# Substitutions in a minibinder against a DUF1876 protein

The target is a DUF1876 domain-containing protein from Pseudonocardiaceae.

Target sequence: MRLHIDDTAGTVLATATLTDENDESLSASGQFRPADTTTSGSRYELAAARALQRLSDALIIAADRSA

Starting binder sequence: DNSITIEFGGFNFNFVKEKLSKKEKEKIIKIMTREVNILRKMVKDPKYSKEIVRIKIIATIFLTRIFAKIAPEYAKIAKKLIKELFKLLKKV

Computed backbone of the complex, before any changes:
Amino acid sequence: MRLHIDDTAGTVLATATLTDENDESLSASGQFRPADTTTSGSRYELAAARALQRLSDALIIAADRSA
Amino acid sequence: DNSITIEFGGFNFNFVKEKLSKKEKEKIIKIMTREVNILRKMVKDPKYSKEIVRIKIIATIFLTRIFAKIAPEYAKIAKKLIKELFKLLKKV
């Protein structure tokens, strides 16, 4: 899995990408916006956690689809 | 304007399109256990950014939760690893 985090003008965008052994990938993104929490130490963590939660949801949907 | 990339090795398996074999599940739980041991060392090592270490711990928690859903027979081991990961997260 790869986690890429961009911080642009106070907006943090995290993108989580999981690539399988057949070179197919599943990606999900999460944001921290300036209107969110004021704790600077949690901005990257919150964006990353949101991206990872969405990736988890997508994987569950994909697993159900293959049944 | 900052950009970082974090790589998580050993989590490259075909769980999106296929059911995992027993051997593949055993390999993944060993990789997760090894990752928890590595993170335990990284928490103590001042050369690693605390923010990066926290993000790696959070990501490992989510990956372990996904594995527990795909491989329910490992749910007890996965819960134990997740409890350890939350303990490490509090120490960072």

All structures and outcomes here come from comparing computed models, not from measurement.

## Round 1: proline in place of Glu18, arginine in place of Lys69

The binder's loop residue Glu18 grazes target Asn22, and Lys69, in its second helix, rests on target Ile60. The change is predicted to help binding, and this design becomes the incumbent, the base for further substitutions. Pro18 has no stable partner, Arg69 only brushes Ile60, and binder Lys17 loses its salt bridge to target Glu24. These contacts do not explain the gain.

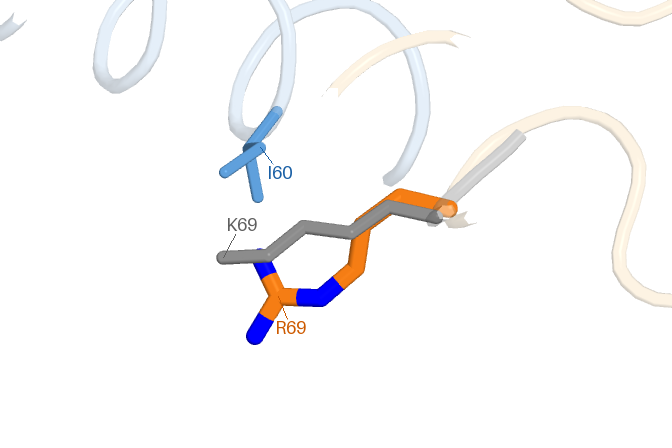
Arginine (orange) in place of Lys69 (gray), beside target Ile60 (blue). Each close-up shows one of several predicted models, with close polar atoms joined by dashes; some don't hold up in repeat predictions, and the text doesn't count them.

## Round 2: proline in place of Phe8, methionine in place of Ile55

Phe8, on the binder's strand, meets target Met1 through both packing and a backbone hydrogen bond. Ile55, in the second helix, lies against target Tyr44 and Glu45. This variant is predicted to bind far more weakly than the incumbent and is dropped. No reliable pose emerges. Proline lacks an amide hydrogen and may break the strand pairing, though Met55 could also contribute.

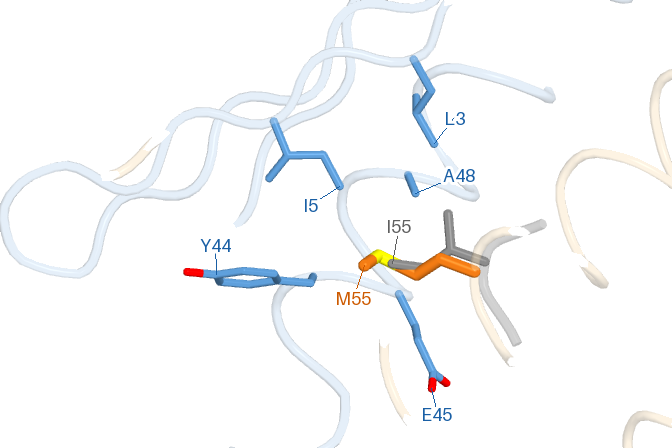
Methionine in place of Ile55, near target Tyr44, Glu45 and Ala48.

## Round 3: tyrosine in place of Asn2, glutamate in place of Phe62, phenylalanine in place of Ile66

Binder Asn2 pairs its backbone with target Asp7. In the second helix, Phe62 covers target Leu52 and Gln53, and Ile66 meets target Ser56 and Leu59. The substitutions render the modelled binder much less sticky, so the incumbent stays. The variant cannot be placed with confidence. A charge beside Leu52 or crowding at position 66 could be responsible.

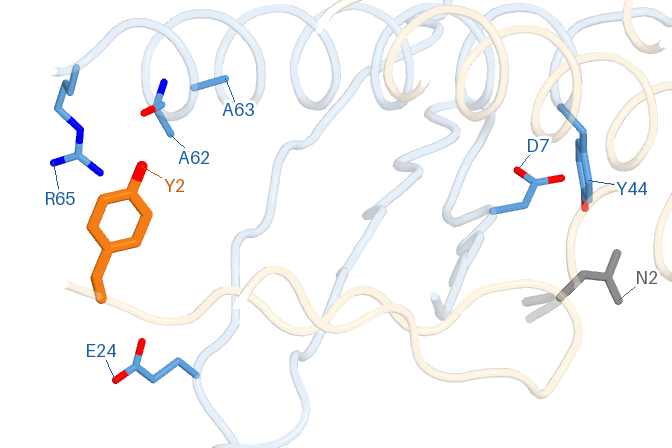
Tyrosine in place of Asn2, overlaid on the earlier pose, with target residues including Asp7 and Tyr44.

## Round 4: alanine in place of Ile66, tyrosine in place of Leu89

Ile66 touches target Ser56 and Leu59, while Leu89, in the binder's third helix, has no lasting contact. The pair appears to improve predicted binding and is carried forward. Ala66 still meets Ser56, Tyr89 hydrogen-bonds to target Glu45, and binder Ile6, Phe62 and Arg69 gain packing on target Leu3, Ala49 and Ile60, respectively. Closer seating of the helix, the new bond or both may account for it.

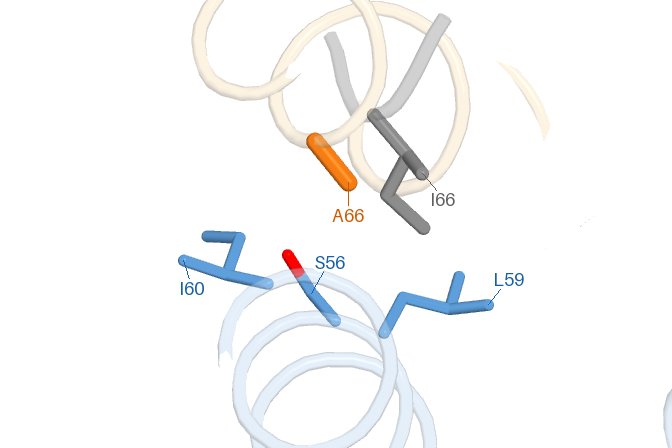
Alanine in place of Ile66, with target Ser56, Leu59 and Ile60.

## Round 5: glutamate in place of Thr5

On the binder's strand, Thr5 leans on target Arg2 and hydrogen-bonds to target His4. The change is neutral for predicted binding and is not kept. Glu5 retains the bond and packs against His4 instead of Arg2, probably an even trade.

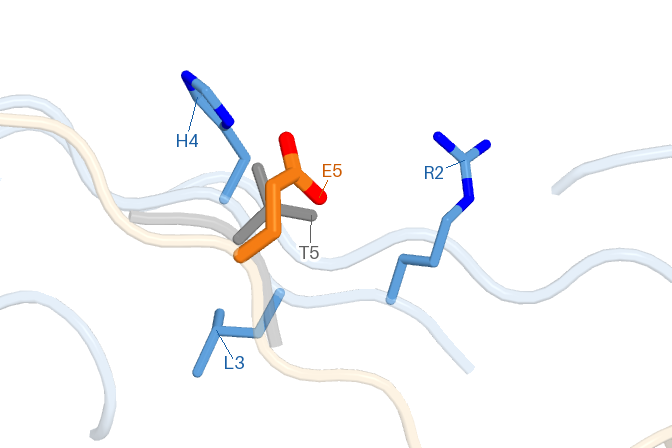
Glutamate in place of Thr5, with target Arg2, Leu3 and His4.

## Round 6: tyrosine in place of Phe13, methionine in place of Arg54, serine in place of Ile55

The binder's loop residue Phe13 skims target Thr19 and Asp20. Its Arg54 and Ile55 press on target Glu45, and Ile55 also on target Tyr44. This variant is expected to bind far more weakly than the incumbent and is discarded. Its placement is uncertain. Losing a positive charge near Glu45 and hydrophobic bulk near Tyr44 are both plausible causes.

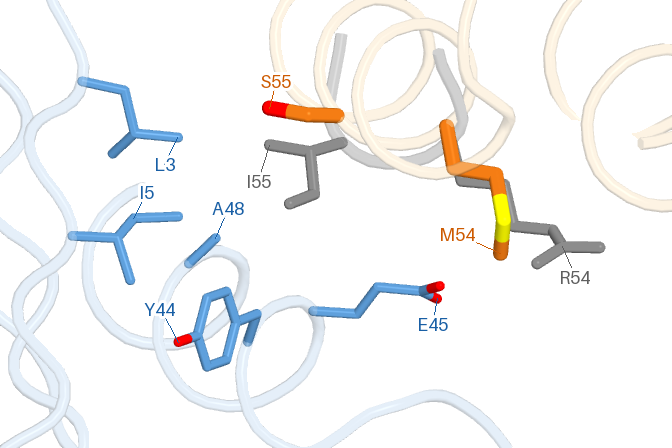
Serine in place of Ile55 and methionine in place of Arg54, overlaid on the earlier pose near target Tyr44 and Glu45.

## Round 7: threonine in place of Phe62

Binder Phe62 now spans target Ala49, Leu52 and Gln53. Threonine makes the modelled binder stickier and joins the incumbent. Thr62 touches only Leu52, so added contact cannot explain the gain. A smaller side chain may let the helices fit together more easily.

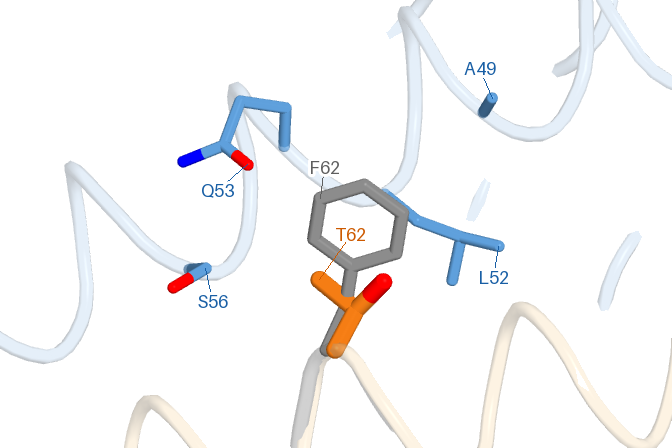
Threonine in place of Phe62, with target Ala49, Leu52, Gln53 and Ser56.

## Round 8: asparagine in place of Phe11

In the binder's loop, Phe11 lies against target Met1 and bonds to its backbone. Asparagine appears to impair predicted binding severely and is rejected. Asn11 holds no steady contact, and binder Ser3 and Phe13 let go of target Asp6 and Leu59, respectively. The ring probably anchors the loop on the nonpolar methionine in a way a small amide cannot.

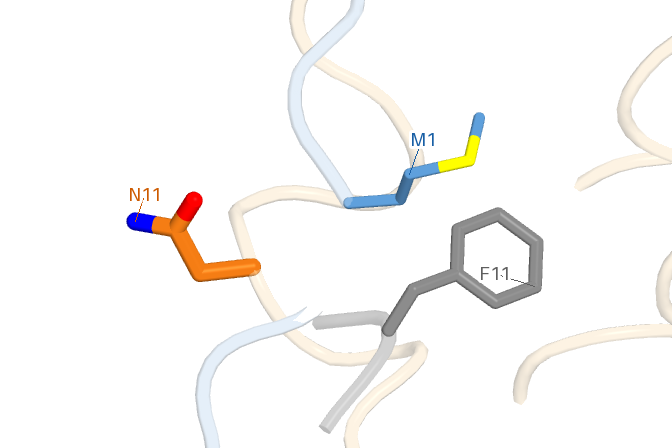
Asparagine in place of Phe11 beside target Met1, with the old binder overlaid on the new pose.

## Round 9: alanine in place of Val16

Val16, in the same loop, rests on target Glu24. The change is computed to be neutral for binding, and the incumbent stands. Ala16 grazes target Leu26, Leu59 and Ala62, while binder Phe13 leaves target Leu18 and Leu59. Valine's contact seems dispensable.

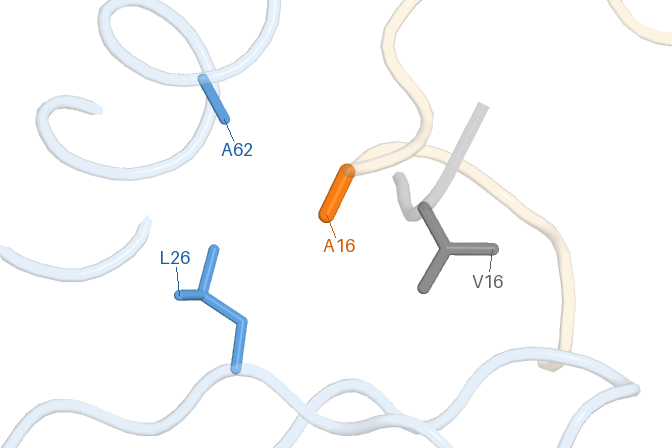
Alanine in place of Val16 near target Leu26 and Ala62, with the old binder overlaid on the new pose.

## Round 10: phenylalanine in place of Leu63

Leu63 reaches from the binder's second helix to target Met1. This variant is predicted to bind much more weakly than the incumbent and is dropped. Phe63 adds contacts with target Leu52, Leu55 and Leu59, but binder Phe11 loses its backbone bond to Met1 and binder Ala66 leaves target Ser56. The larger ring probably wedges the neighbouring surfaces apart.

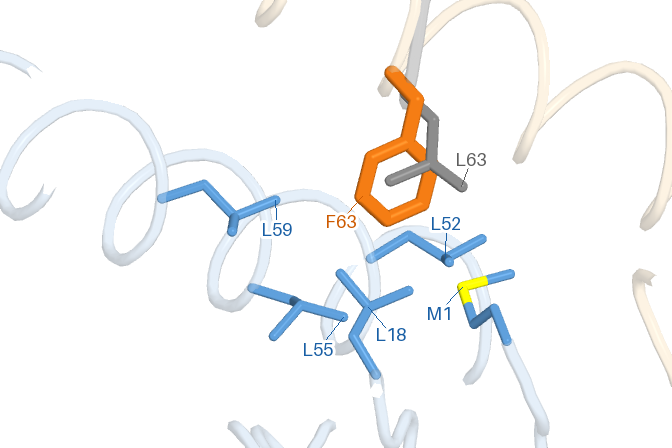
Phenylalanine in place of Leu63, among target Met1, Leu52, Leu55 and Leu59.

## Round 11: asparagine in place of Pro18, valine in place of Thr62

Binder Pro18 now sits against target Ser66 and hydrogen-bonds to it through the backbone, while Thr62 touches target Leu52. The pair leaves the modelled binder less sticky and is not kept. Val62 preserves the Leu52 contact, but Asn18 scarcely reaches Ser66, and binder Phe13 loses target Leu18 and Leu59. A looser loop may be the cause, though losing threonine's hydroxyl could matter too.

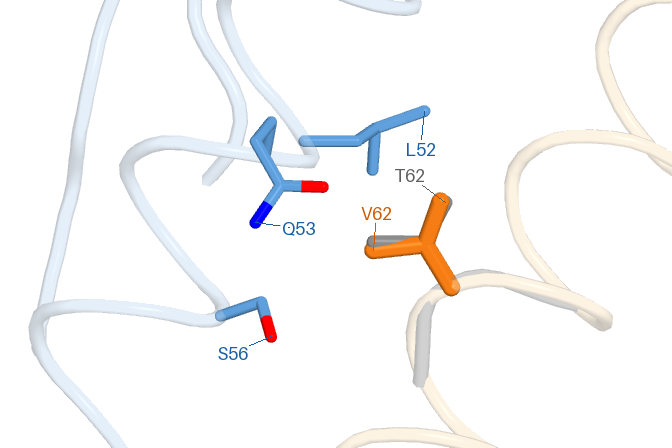
Valine in place of Thr62, with target Leu52, Gln53 and Ser56.

## Round 12: histidine in place of Phe15

The binder's loop residue Phe15 nestles among target Leu18, Asp20, Ser25, Leu26 and Leu59. Histidine appears to impair predicted binding, so phenylalanine stays. His15 keeps only Leu59, suggesting that a smaller, more polar ring suits this leucine-rich patch poorly.

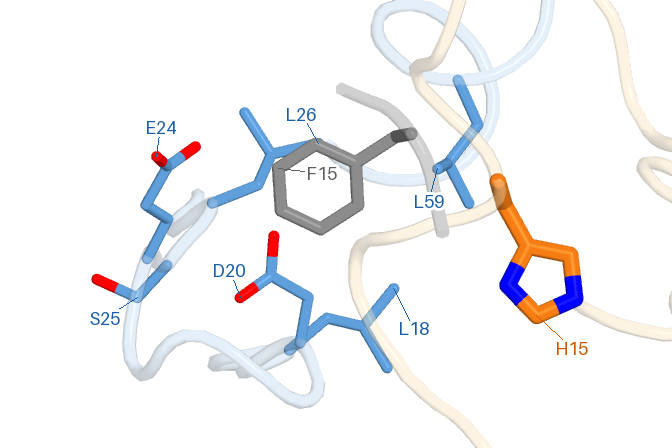
Histidine in place of Phe15, with target Leu18, Asp20, Leu26 and Leu59.

## Round 13: serine in place of Asp1, glutamate in place of Gly9, alanine in place of Val16

Binder Asp1 touches target Thr8, binder Gly9 has no regular partner, and Val16 meets target Glu24. The change is predicted to help binding, and all three enter the incumbent. Ser1 keeps Thr8, Glu9 makes no steady contact, and Ala16 brushes target Ala62. Nearby, binder Asn12 gains a backbone bond to target Glu21, and binder Asn14 settles on target Asp20. The loop may be better seated. Ala16 alone is neutral, so at least one of the other substitutions is probably needed.

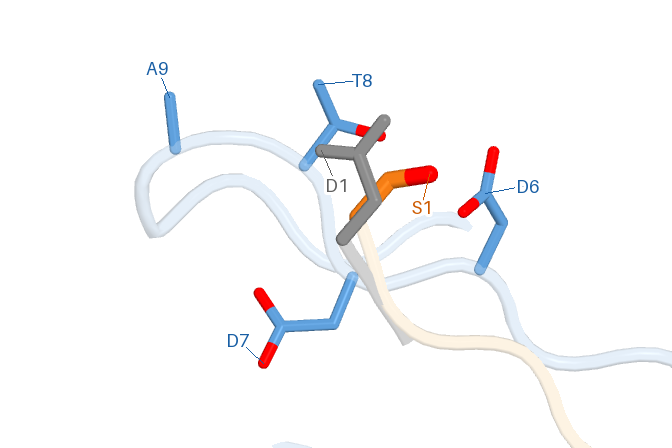
Serine in place of Asp1, near target Asp6, Asp7 and Thr8.

## Round 14: histidine in place of Ile6, tryptophan in place of Leu63, leucine in place of Ile70

On the binder's strand, Ile6 packs and pairs backbones with target Leu3. In the second helix, Leu63 touches target Met1, and Ile70 covers target Leu59 and Ala63. This variant is expected to bind far more weakly than the incumbent and is discarded. His6 keeps just the backbone bond, and Leu70 only skims target Ala63. Trp63 adds target Leu18, Leu55 and Leu59, while binder Phe11 loses Met1 entirely. Crowding like that in round 10 seems likely, perhaps compounded by the other lost packing.

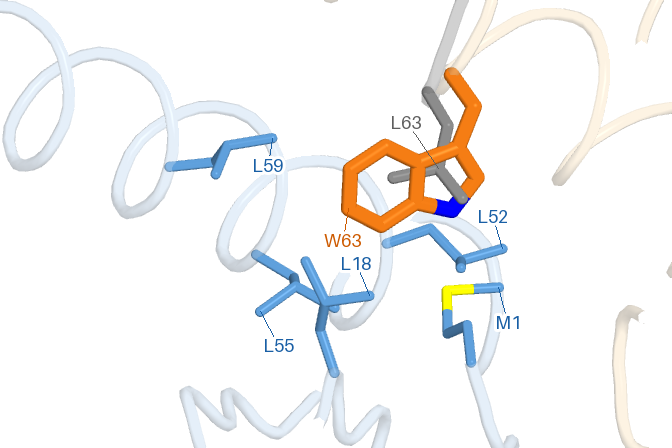
Tryptophan in place of Leu63, among target Met1, Leu18, Leu55 and Leu59.

## Round 15: lysine in place of Phe13, tyrosine in place of Thr62

Binder Phe13 grazes target Asp20, and Thr62 rests on target Leu52. The pair makes the modelled binder no more or less sticky and is not adopted. Lys13 lies along target Leu18, Thr19, Asp20, Ser25 and Leu26, with a backbone bond to Thr19 and a salt bridge to target Glu24. Tyr62 adds target Ala49 and Gln53. Contacts lost by binder Phe11, Asn12 and Asn14 may cancel these gains.

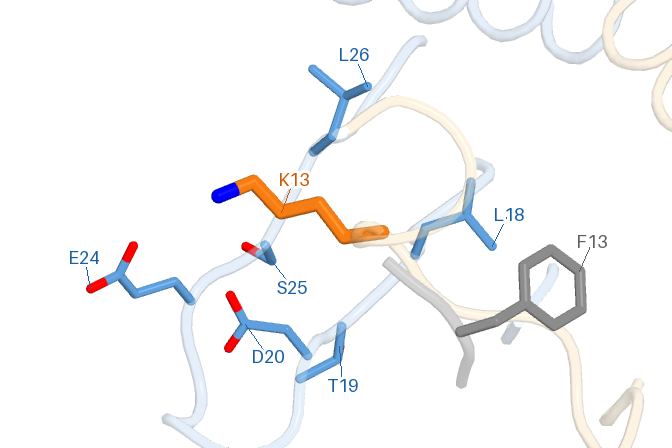
Lysine in place of Phe13 near target Thr19, Asp20 and Glu24, with the old binder overlaid on the new pose.

## Round 16: glutamate in place of Thr5, leucine in place of Asn12, isoleucine in place of Leu63

Thr5 contacts target Arg2 and His4, Asn12 pairs backbones with target Glu21, and Leu63 touches target Met1. The change hurts predicted binding and is dropped. Glu5 forms a salt bridge with Arg2 and Ile63 adds target Leu55, but Leu12 has no stable contact. Since Glu5 alone is neutral in round 5, the lost loop bond or the altered branching at position 63 is the likelier cause.

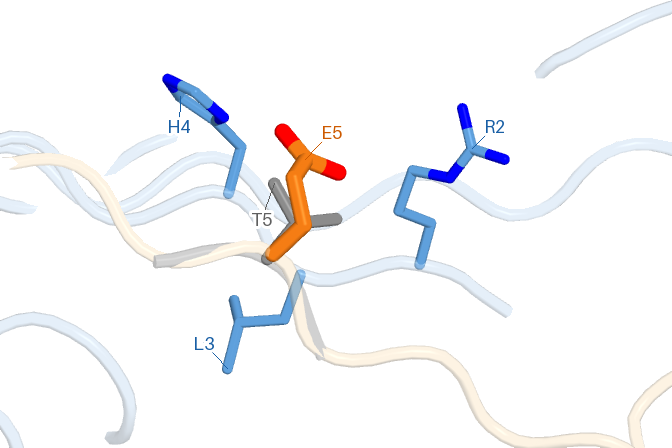
Glutamate in place of Thr5, beside target Arg2 and His4.

## Round 17: isoleucine in place of Ser3, leucine in place of Ile58

Ser3, on the binder's strand, lightly touches target His4, Ile5 and Asp6. Ile58, in the second helix, meets target Glu45 and Ala49. This variant is predicted to bind about as strongly as the incumbent, which stays. Ile3 packs against His4 and Asp6, and Leu58 keeps only Glu45. Binder Ile4 loses its packing on target Ile5, and binder Thr5 its bond to His4, so gains and losses may balance.

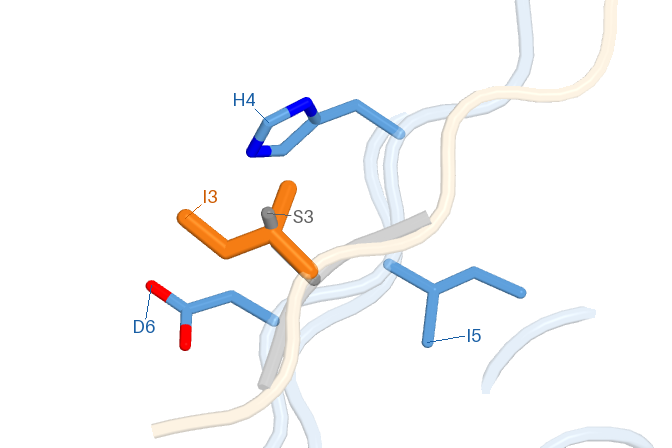
Isoleucine in place of Ser3, with target His4, Ile5 and Asp6.

## Round 18: isoleucine in place of Ser3

Binder Ser3 again starts in glancing contact with target His4, Ile5 and Asp6. Isoleucine alone appears to have no real effect on predicted binding and is not kept. Ile3 rests on His4, but the same contacts of binder Ile4 and Thr5 disappear, probably offsetting it.

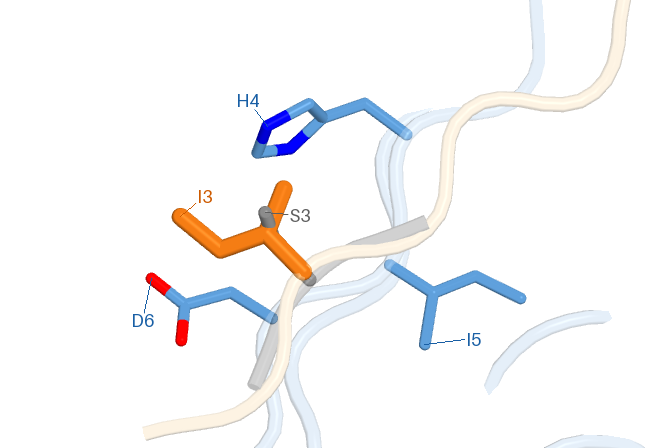
Isoleucine in place of Ser3, opposite target His4, Ile5 and Asp6.

## The final design and what the target favors

The best design is the incumbent from round 13, with a confidently modelled interface and far stronger predicted binding than the start. It carries the new residues Ser1, Glu9, Ala16, Pro18, Thr62, Ala66, Arg69 and Tyr89.

Final binder sequence: SNSITIEFEGFNFNFAKPKLSKKEKEKIIKIMTREVNILRKMVKDPKYSKEIVRIKIIATITLTRAFARIAPEYAKIAKKLIKELFKLYKKV

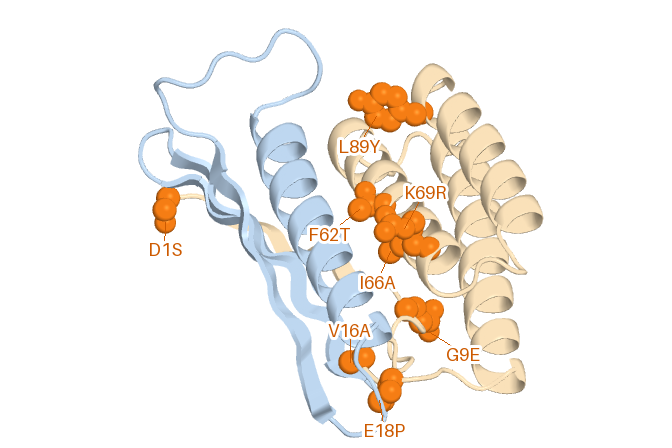
The final complex, with the target pale blue, the binder pale orange and the substituted side chains as orange spheres.

The predictions favor a binder strand that pairs with the target's backbone from Met1 to Asp7 and presents hydrophobic Ile4, Ile6 and Phe8. Binder positions 3 and 5 are more tolerant. In the following loop, they favor nonpolar rings, with Phe11 on target Met1 and Phe15 on target Leu18 and Leu59.

Along the second helix, fit seems to matter more than bulk. The favored design sets Arg54 and Ile55 against the target's Tyr44 and Glu45 patch, small Thr62 and Ala66 against target Leu52 and Ser56, Leu63 against target Met1, and Ile70 against target Leu59. Binder Tyr89 adds a hydrogen bond to target Glu45.

The predictions argue against polar residues at binder positions 11 and 15 and aromatic ones at 63. Proline at 8, serine at 55 and glutamate at 62 are also suspect, though each appears only alongside other substitutions.